The target site sets a mixed chemical problem. Along its helices runs a greasy strip of leucine, isoleucine, methionine and alanine, which calls for nonpolar side chains that fit closely. Around that strip stand several arginines, with a few acidic residues set among them, so a binder must also place its charges with care. Threonines and an asparagine add polar groups that need hydrogen-bonding partners.

The target is a DUF6455 domain-containing protein from Rubellimicrobium, and the binder is a minibinder of 83 residues.

Target sequence: MTLSERLDAWRERRELRREFARVTSDEIDDYGLSYGEFRALALMPTEQLARMDEMARINGLDPARLDRDRALRIAAALTCTRCREQGRCREALDGGALAPETGFCPNVETYRMLAAE

Starting binder sequence: MSREEFLRYARRLRRRLKGLAPKGVHVVFLVLLYDLKDELSPEEFDRVLDIIVEENRKAKEEGIENPTQIYLRVRSRIRRELS

Everything below, structures and effects alike, comes from a structure prediction model; no binding has been measured.

In the starting design, helix 2 and helix 4 of the binder cover the greasy strip. V28, V31 and L32 lie against the target's A71, I74 and A75, while P67, T68, Y71 and L72 reach A75, L78, T79, T110 and M113. Charged contacts frame this core: the binder's D35 pairs with the target's R70, R75 with E117, and R3 with E12. Each mutant below is built on the best design so far, and its changes are carried forward only if the predicted binding improves.

## D35R

This mutant carries one change, D35R, in helix 2. It is predicted to bind worse than the starting design, which stays the best design so far. D35 forms a salt bridge with the target's R70. R35 has only slight contact with R68, and the binder's R75 turns to a salt bridge with D69 while losing its contact with L114. The likely reason is charge: arginine puts a positive group where the target is already positive.

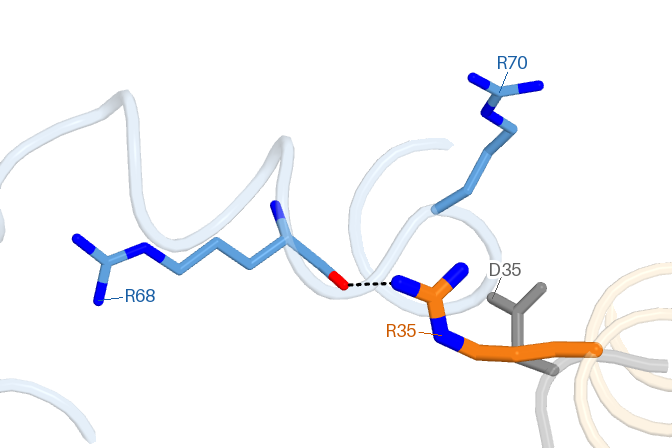
Close-up of D35R, with the old side chain in gray, the new one in orange and the target's R68 and R70 in blue. Throughout, dashed lines are the polar contacts of just the one model drawn; the discussion ignores those that don't recur across predictions.

## Y9K + A21I + L32F + L49I

Four changes are made together: Y9K in helix 1, A21I in a loop, L32F in helix 2 and L49I in helix 3. Predicted affinity falls sharply, and the starting design is kept. Y9 lies against the target's R70 and hydrogen-bonds to it; K9 has no steady contact. F32 keeps only a slight touch on A71, where L32 sits firmly. Positions 21 and 49 meet no target residue before or after. The pose also shifts, with the binder's V28 leaving I74. Swapping tyrosine for a positive lysine beside R70 may contribute, but the four changes cannot be separated.

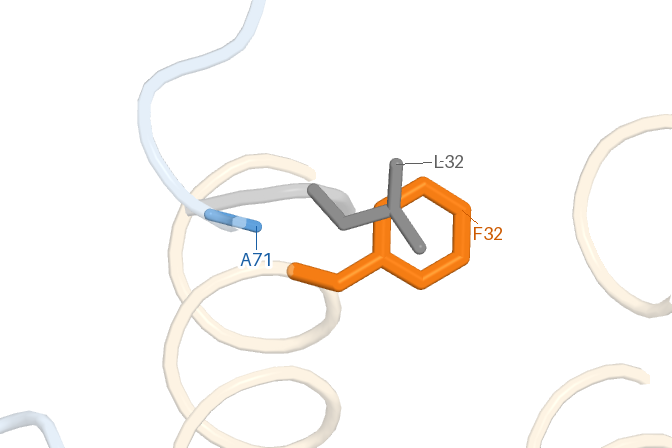
Close-up of L32F beside the target's A71.

## L20I + V27I + L32M + Q69K

Here the changes are L20I in a loop, V27I and L32M in helix 2, and Q69K in helix 4. The modelled interaction gets stronger, so all four are carried forward into the new best design so far. I27 still lies against the target's Y31 and L33, though the backbone hydrogen bond between position 27 and G32 is gone. M32 touches A71 only lightly, less than L32 does. K69 has slight contact with E109 and T110, and the binder's Y71 now also rests on D69. Position 20 meets nothing on the target. These contacts are a mix of small gains and losses, and they do not show which change helps.

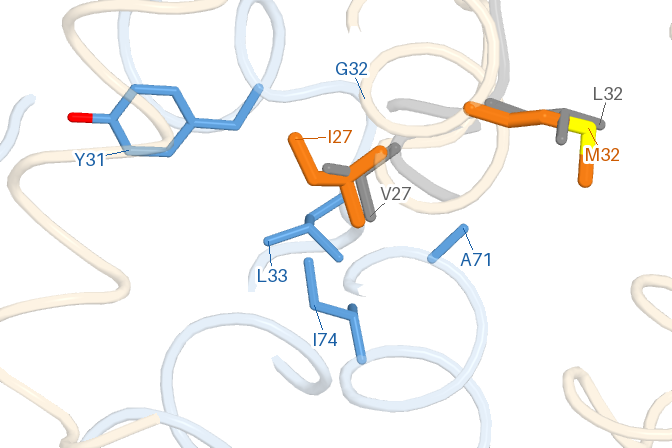
Close-up of V27I and L32M, with the target's Y31, G32, L33, A71 and I74.

## L7F

The single change L7F falls in helix 1. Predicted affinity is about the same, and the best design so far stands. L7 lies against the target's E19 and F38; F7 keeps F38 but not E19, and the binder's R3 loses its contact with A42. Both side chains are nonpolar, which probably explains why the exchange is tolerated.

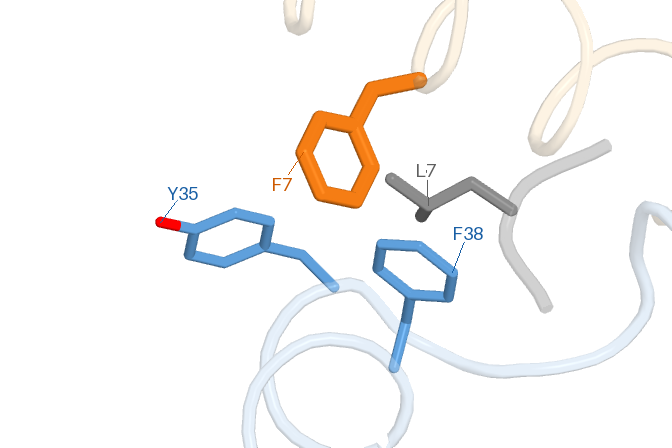
Close-up of L7F near the target's Y35 and F38, with the old binder laid onto the new pose.

## T68N

T68N alters one residue in helix 4, over the middle of the site. It is expected to hurt binding badly, and it is not kept. T68 is unusually well connected: its side chain hydrogen-bonds to the target's T79 and N107 and to the backbone of A75 and A76, its own backbone bonds to T79, and it rests on N107 and T110. N68 keeps the side-chain bonds to T79, N107 and the A76 backbone, but loses the bond to the A75 backbone and the one made by its own backbone. Nearby, the binder's N66 lets go of the P106 backbone. Asparagine is polar too, so polarity alone does not seem to be enough; threonine's compact shape, with a methyl beside its hydroxyl, may suit this spot better.

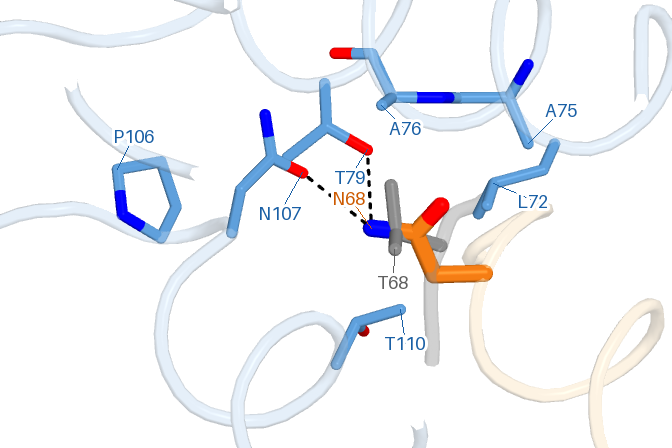
Close-up of T68N, with the target's L72, A75, A76, T79, P106, N107 and T110.

## D35H + E65D + N66F + Y71E

This mutant combines D35H in helix 2, E65D and N66F in a loop, and Y71E in helix 4. It is predicted to bind far worse, so the best design so far is unchanged. Before the changes, D35 pairs with the target's R70, the backbone of E65 bonds to R82, N66 bonds to T79 and to the backbone of P106, and Y71 bonds to D69 while covering A71 and L72. Afterwards the model settles on no reliable placement, so no new contacts can be read. Y71E would bring a negative charge close to D69, a plausible part of the harm, though the blame cannot be divided.

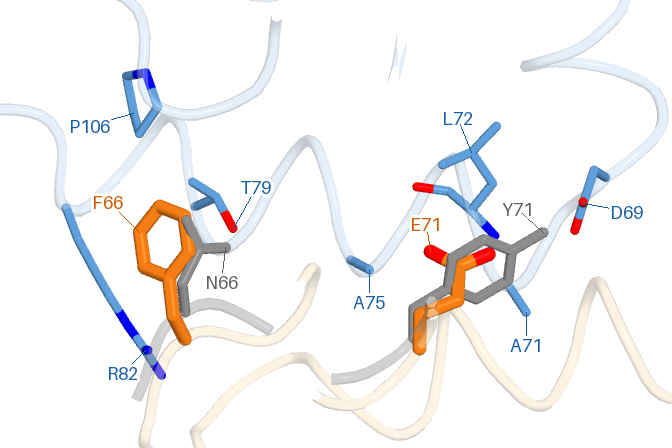
Close-up of Y71E and N66F laid onto the earlier design's pose, with the target's D69, A71, L72, A75, T79, R82 and P106.

## I27V

I27V returns one helix 2 position to the valine of the starting design. The prediction hardly moves, and isoleucine stays. V27 keeps its contact with the target's L33, gives up the one with Y31, and gains a backbone hydrogen bond to that same residue. Elsewhere the binder's K69 forms a salt bridge with E109, while L7 leaves F38. The two side chains differ by one carbon and are both greasy, which fits the small effect. It also suggests that V27I, on its own, is not what lifts the earlier group of four.

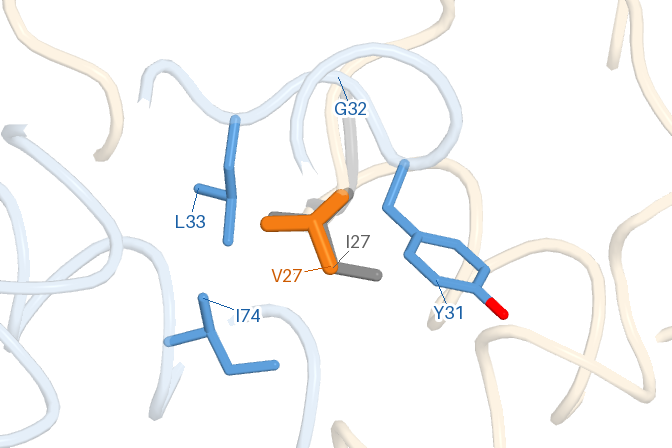
Close-up of I27V, with the target's Y31, G32, L33 and I74.

## V28W + V31F + T68Q + R75D

Two changes fall in helix 2, V28W and V31F, and two in helix 4, T68Q and R75D. The modelled interaction becomes much weaker, and none is kept. The binder takes up a different pose. V28 and V31 had covered the target's A71 and I74; W28 now lies on F20, and F31 on E27 and R70. Q68 loses every hydrogen bond of T68 and also rests on F20. D75 has only a slight touch on the target's L7, where R75 had paired with E117. Large aromatic rings may not fit where two valines sat, but the changes came together and cannot be ranked.

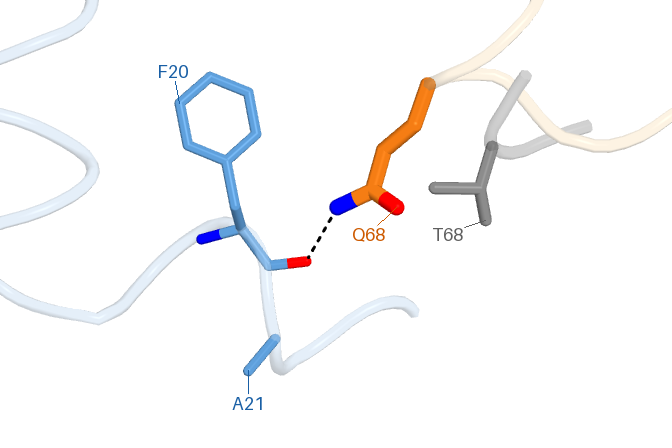
Close-up of T68Q near the target's F20 and A21, with the old binder laid onto the new pose.

## L30N + V31N + T68S + L72E

The changes are L30N and V31N in helix 2, with T68S and L72E in helix 4. Predicted affinity drops steeply, and the best design so far remains. In that design L72 sits among the target's T110, M113 and L114, V31 lies against R70, A71 and I74, T68 holds its network of hydrogen bonds, and L30 makes slight contact with D30 and Y31. The mutant has no pose the model can trust, so its contacts are unknown. Three greasy side chains turn polar or charged at once, which probably suits this nonpolar surface poorly; the share of each change stays open.

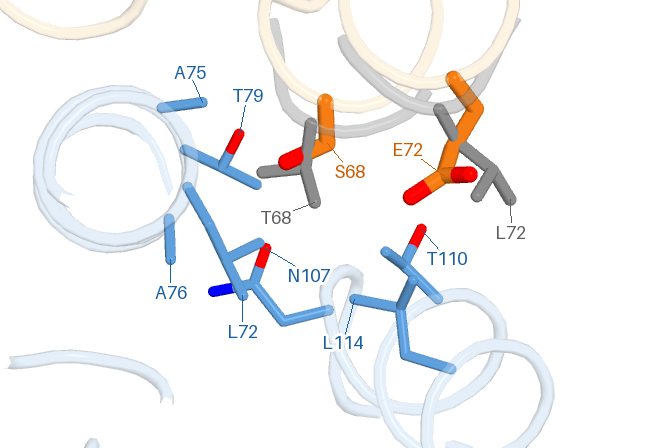
Close-up of T68S and L72E laid onto the earlier design's pose, with the target's L72, A75, A76, T79, N107, T110 and L114.

## R14K

R14K is a single change in helix 1, at the edge of the interface. It is expected to make little difference, and arginine stays. R14 forms a salt bridge with the target's D30, whereas K14 only grazes D30 and Y35. Meanwhile the binder's K69 gains a salt bridge with E109. The positive charge is kept, and the contact at position 14 appears to matter little.

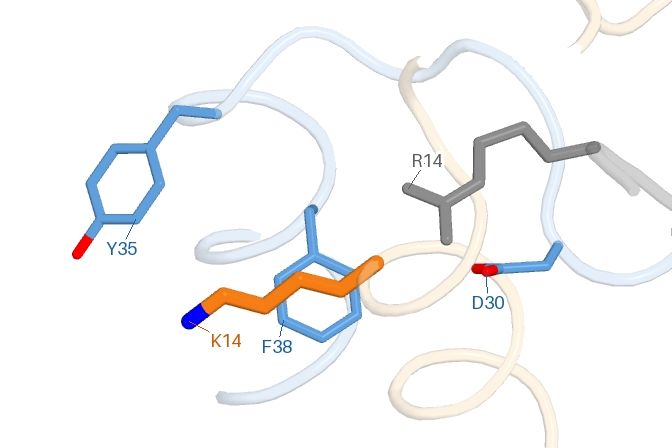
Close-up of R14K, with the target's D30, Y35 and F38 and the old binder laid onto the new pose.

## R3Y + V28M + T68Y + R79M

Four positions change: R3Y in helix 1, V28M in helix 2, and T68Y and R79M in helix 4. The mutant is predicted to bind far worse and is set aside. R3 pairs with the target's E12 and touches a run of residues from A42 to T46; Y3 keeps only a hydrogen bond to the backbone of E19. M28 still covers A71 and A75 but swaps I74 for L72. Y68 lies against L72, A75, T110 and M113 and bonds to the backbone of A75 and A76, yet loses its bonds to T79 and N107. M79 has no steady contact. The pose shifts, and the binder's F6, L7 and Y9 each lose a partner. Tyrosine's bulk in place of threonine could be one cause among several.

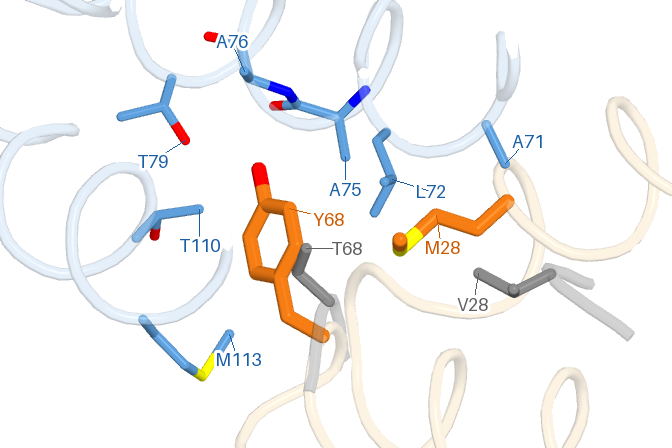
Close-up of T68Y and V28M, with the target's A71, L72, A75, A76, T79, T110 and M113 and the old binder laid onto the new pose.

## R14Q + E65L + K69H + R75F

This set joins R14Q in helix 1, E65L in a loop, and K69H and R75F in helix 4. Binding is predicted to get worse, and all four are dropped. Q14 trades the salt bridge with the target's D30 for a hydrogen bond to the backbone of G32. L65 loses the backbone bond to R82. H69 does gain, resting on E109 and bonding to T110. F75 moves to R11, leaving L114 and the salt bridge with E117. The pose shifts as well. An uncharged ring cannot pair with E117, a likely cost, but not one that this group isolates.

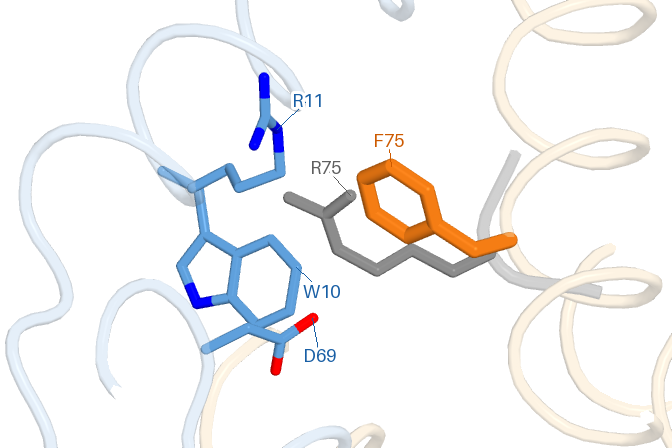
Close-up of R75F, with the target's W10, R11 and D69 and the old binder laid onto the new pose.

## R79K

R79K changes one residue in helix 4. Predicted affinity stays level, so the best design so far is retained. R79 makes slight contact with the target's E117, while K79 forms a salt bridge with it. The binder's P67 loses its contact with L78. Since R75 already pairs with E117, a second positive partner may add little.

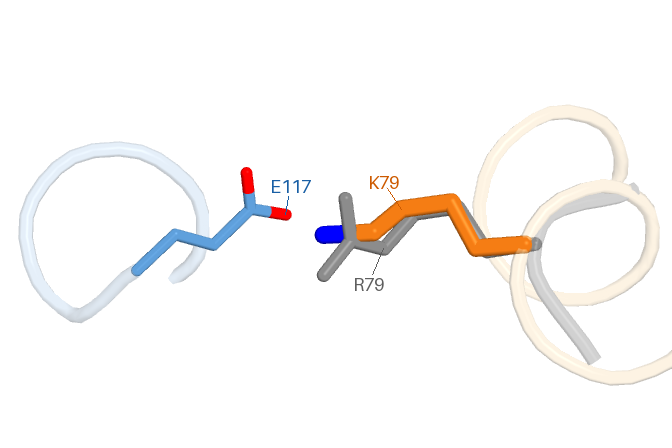
Close-up of R79K beside the target's E117, with the old binder laid onto the new pose.

## R75K

R75K, also in helix 4, is tested alone. The mutant is predicted to bind worse, and arginine is kept. R75 forms a salt bridge with the target's E117 and lies along L114, despite having the positive R65 close by. K75 stays near R65 but pairs with D69 instead, giving up both E117 and L114. The pose shifts, and the binder's R3 and L7 lose contacts. Positive charge alone therefore seems insufficient; arginine's larger head group may be what serves both partners.

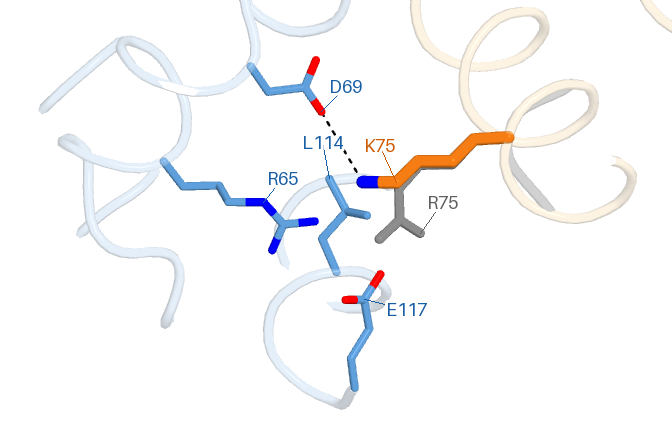
Close-up of R75K, with the target's R65, D69, L114 and E117.

## R14S + D35S + P67M + R79Y

The changes are R14S in helix 1, D35S in helix 2, and P67M and R79Y in helix 4. Together they are expected to hurt binding severely, and the best design so far holds. S14 rests on the target's Y31 and bonds to its backbone, in place of the salt bridge with D30. S35 has no steady contact, so the salt bridge with R70 is gone. M67 keeps A75 and L78 but loses T79, and Y79 meets nothing. The pose shifts; the binder's I27 now reaches F38, while F6 and L7 lose their partners. Loss of the negative charge facing R70 is a reasonable suspect, not a proven one.

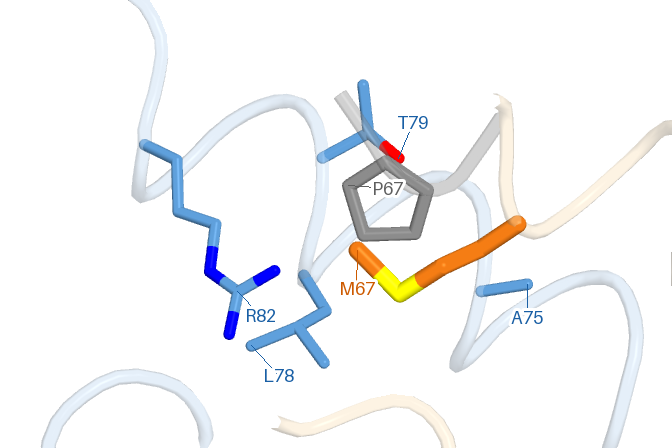
Close-up of P67M, with the target's A75, L78, T79 and R82.

## Y34M

The change Y34M sits in helix 2, next to D35. Its predicted effect is negligible, and tyrosine stays. Y34 has slight contact with the target's R70, and M34 has none that is steady. The salt bridge between the binder's D35 and R70 also disappears from the model, yet the prediction holds. The contacts do not explain why that loss costs nothing here.

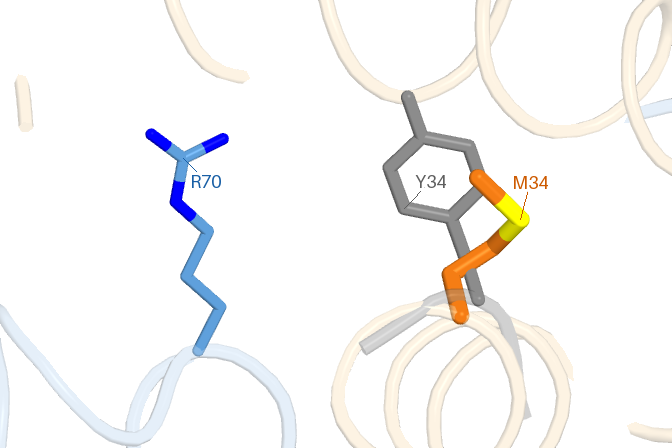
Close-up of Y34M beside the target's R70.

## V31G

V31G removes a whole side chain from the middle of helix 2. The mutant is predicted to bind better, and V31G is carried forward with the four earlier changes. V31 lies against the target's R70, A71 and I74, while G31 has only slight contact with L33, R70 and A71. The pose shifts: the binder's M32 now rests firmly on A71 and the backbone of K23 bonds to R82, but R3, F6 and L7 lose A42, L41 and F38. Glycine usually loosens a helix, so the gain is not an obvious one. Less bulk may let helix 2 settle differently on the target.

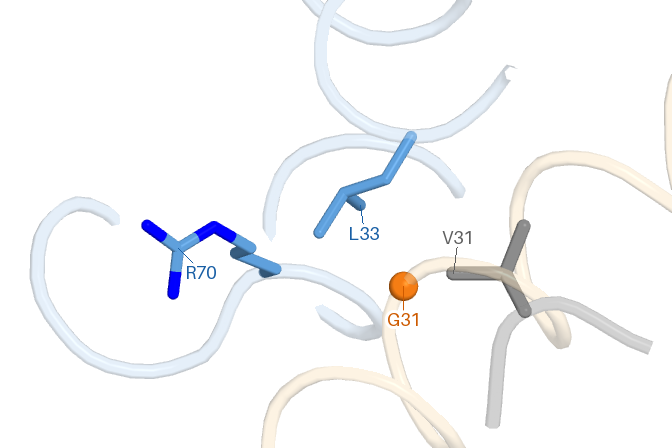
Close-up of V31G, with the target's L33 and R70 and the old binder laid onto the new pose.

## L7E

L7E places a charge in helix 1. Predicted affinity decreases greatly, and leucine is kept. In the new best design so far, L7 lies against the target's I28; E7 has no steady contact. The pose shifts, and in helix 4 the binder's L72 leaves T110 and R75 leaves L114. A charged side chain is a poor substitute for a greasy one beside isoleucine, which probably accounts for part of the loss.

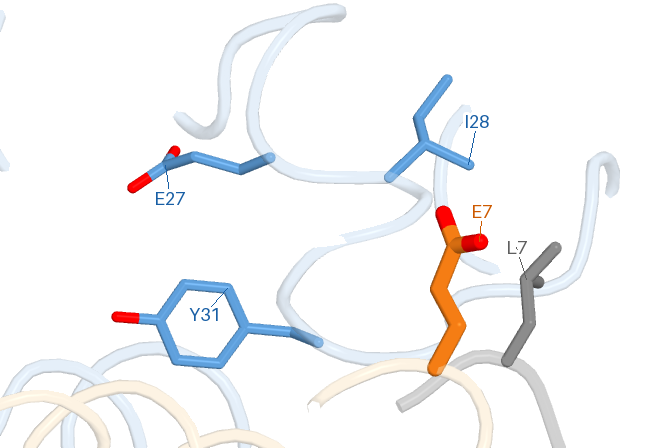
Close-up of L7E, with the target's E27, I28 and Y31.

## D35N

D35N swaps the aspartate of helix 2 for its uncharged relative. It is predicted to bind far worse, so D35 remains. D35 forms a salt bridge with the target's R70 and also bonds to that residue's backbone, even with the negative D69 nearby. N35 bonds to D69 instead and loses R70. In helix 4 the backbone bond from the binder's T68 to T79 goes, as does the contact between R75 and L114. Asparagine has a similar size but no charge, so the negative charge itself appears to matter.

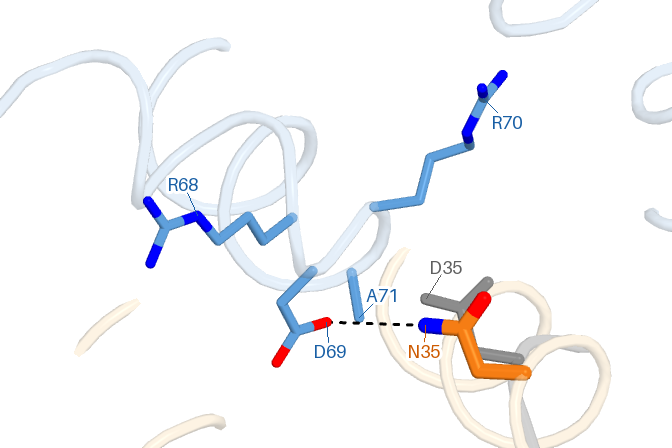
Close-up of D35N, with the target's R68, D69, R70 and A71.

## The best design

The best design overall is the starting sequence with L20I, V27I, V31G, L32M and Q69K. It is predicted to bind far better than the starting design.

Final binder sequence: MSREEFLRYARRLRRRLKGIAPKGVHIVFLGMLYDLKDELSPEEFDRVLDIIVEENRKAKEEGIENPTKIYLRVRSRIRRELS

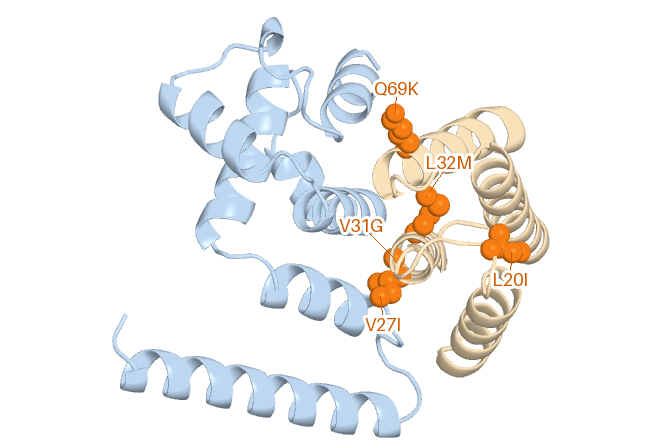
The whole final complex, target in pale blue and binder in pale orange, with the side chains that differ from the start as orange spheres.

## What this target wants from a binder

The predictions favor a binder that covers the greasy strip with helices 2 and 4 and pairs its charges exactly.

Position 68 is best left as threonine. Asparagine alone is predicted to be far worse, and glutamine, serine and tyrosine all appear in groups that fare just as badly. Position 35 favors aspartate, facing the target's R70: arginine and asparagine are each predicted to hurt when tested alone. Y34M leaves some doubt about the salt bridge itself, since the modelled bridge vanishes there without a penalty. Position 75 favors arginine, which reaches both E117 and L114; even lysine is predicted to be worse.

Position 7 wants a nonpolar side chain. Phenylalanine does as well as leucine in one background, whereas glutamate is strongly disfavored in a later one. Position 27 accepts valine or isoleucine. Position 31 favors glycine over valine, and the bulky or polar replacements there occur only in failing groups. V28, Y71 and L72 cover the strip in the final model, but their replacements were tried only in groups, so their individual weight is uncertain.

At the rim, lysine can replace arginine at positions 14 and 79 with little predicted effect. The changes to avoid are a lost or reversed charge opposite R70, a negative charge at position 7, and any replacement of T68 that gives up part of its hydrogen-bond network.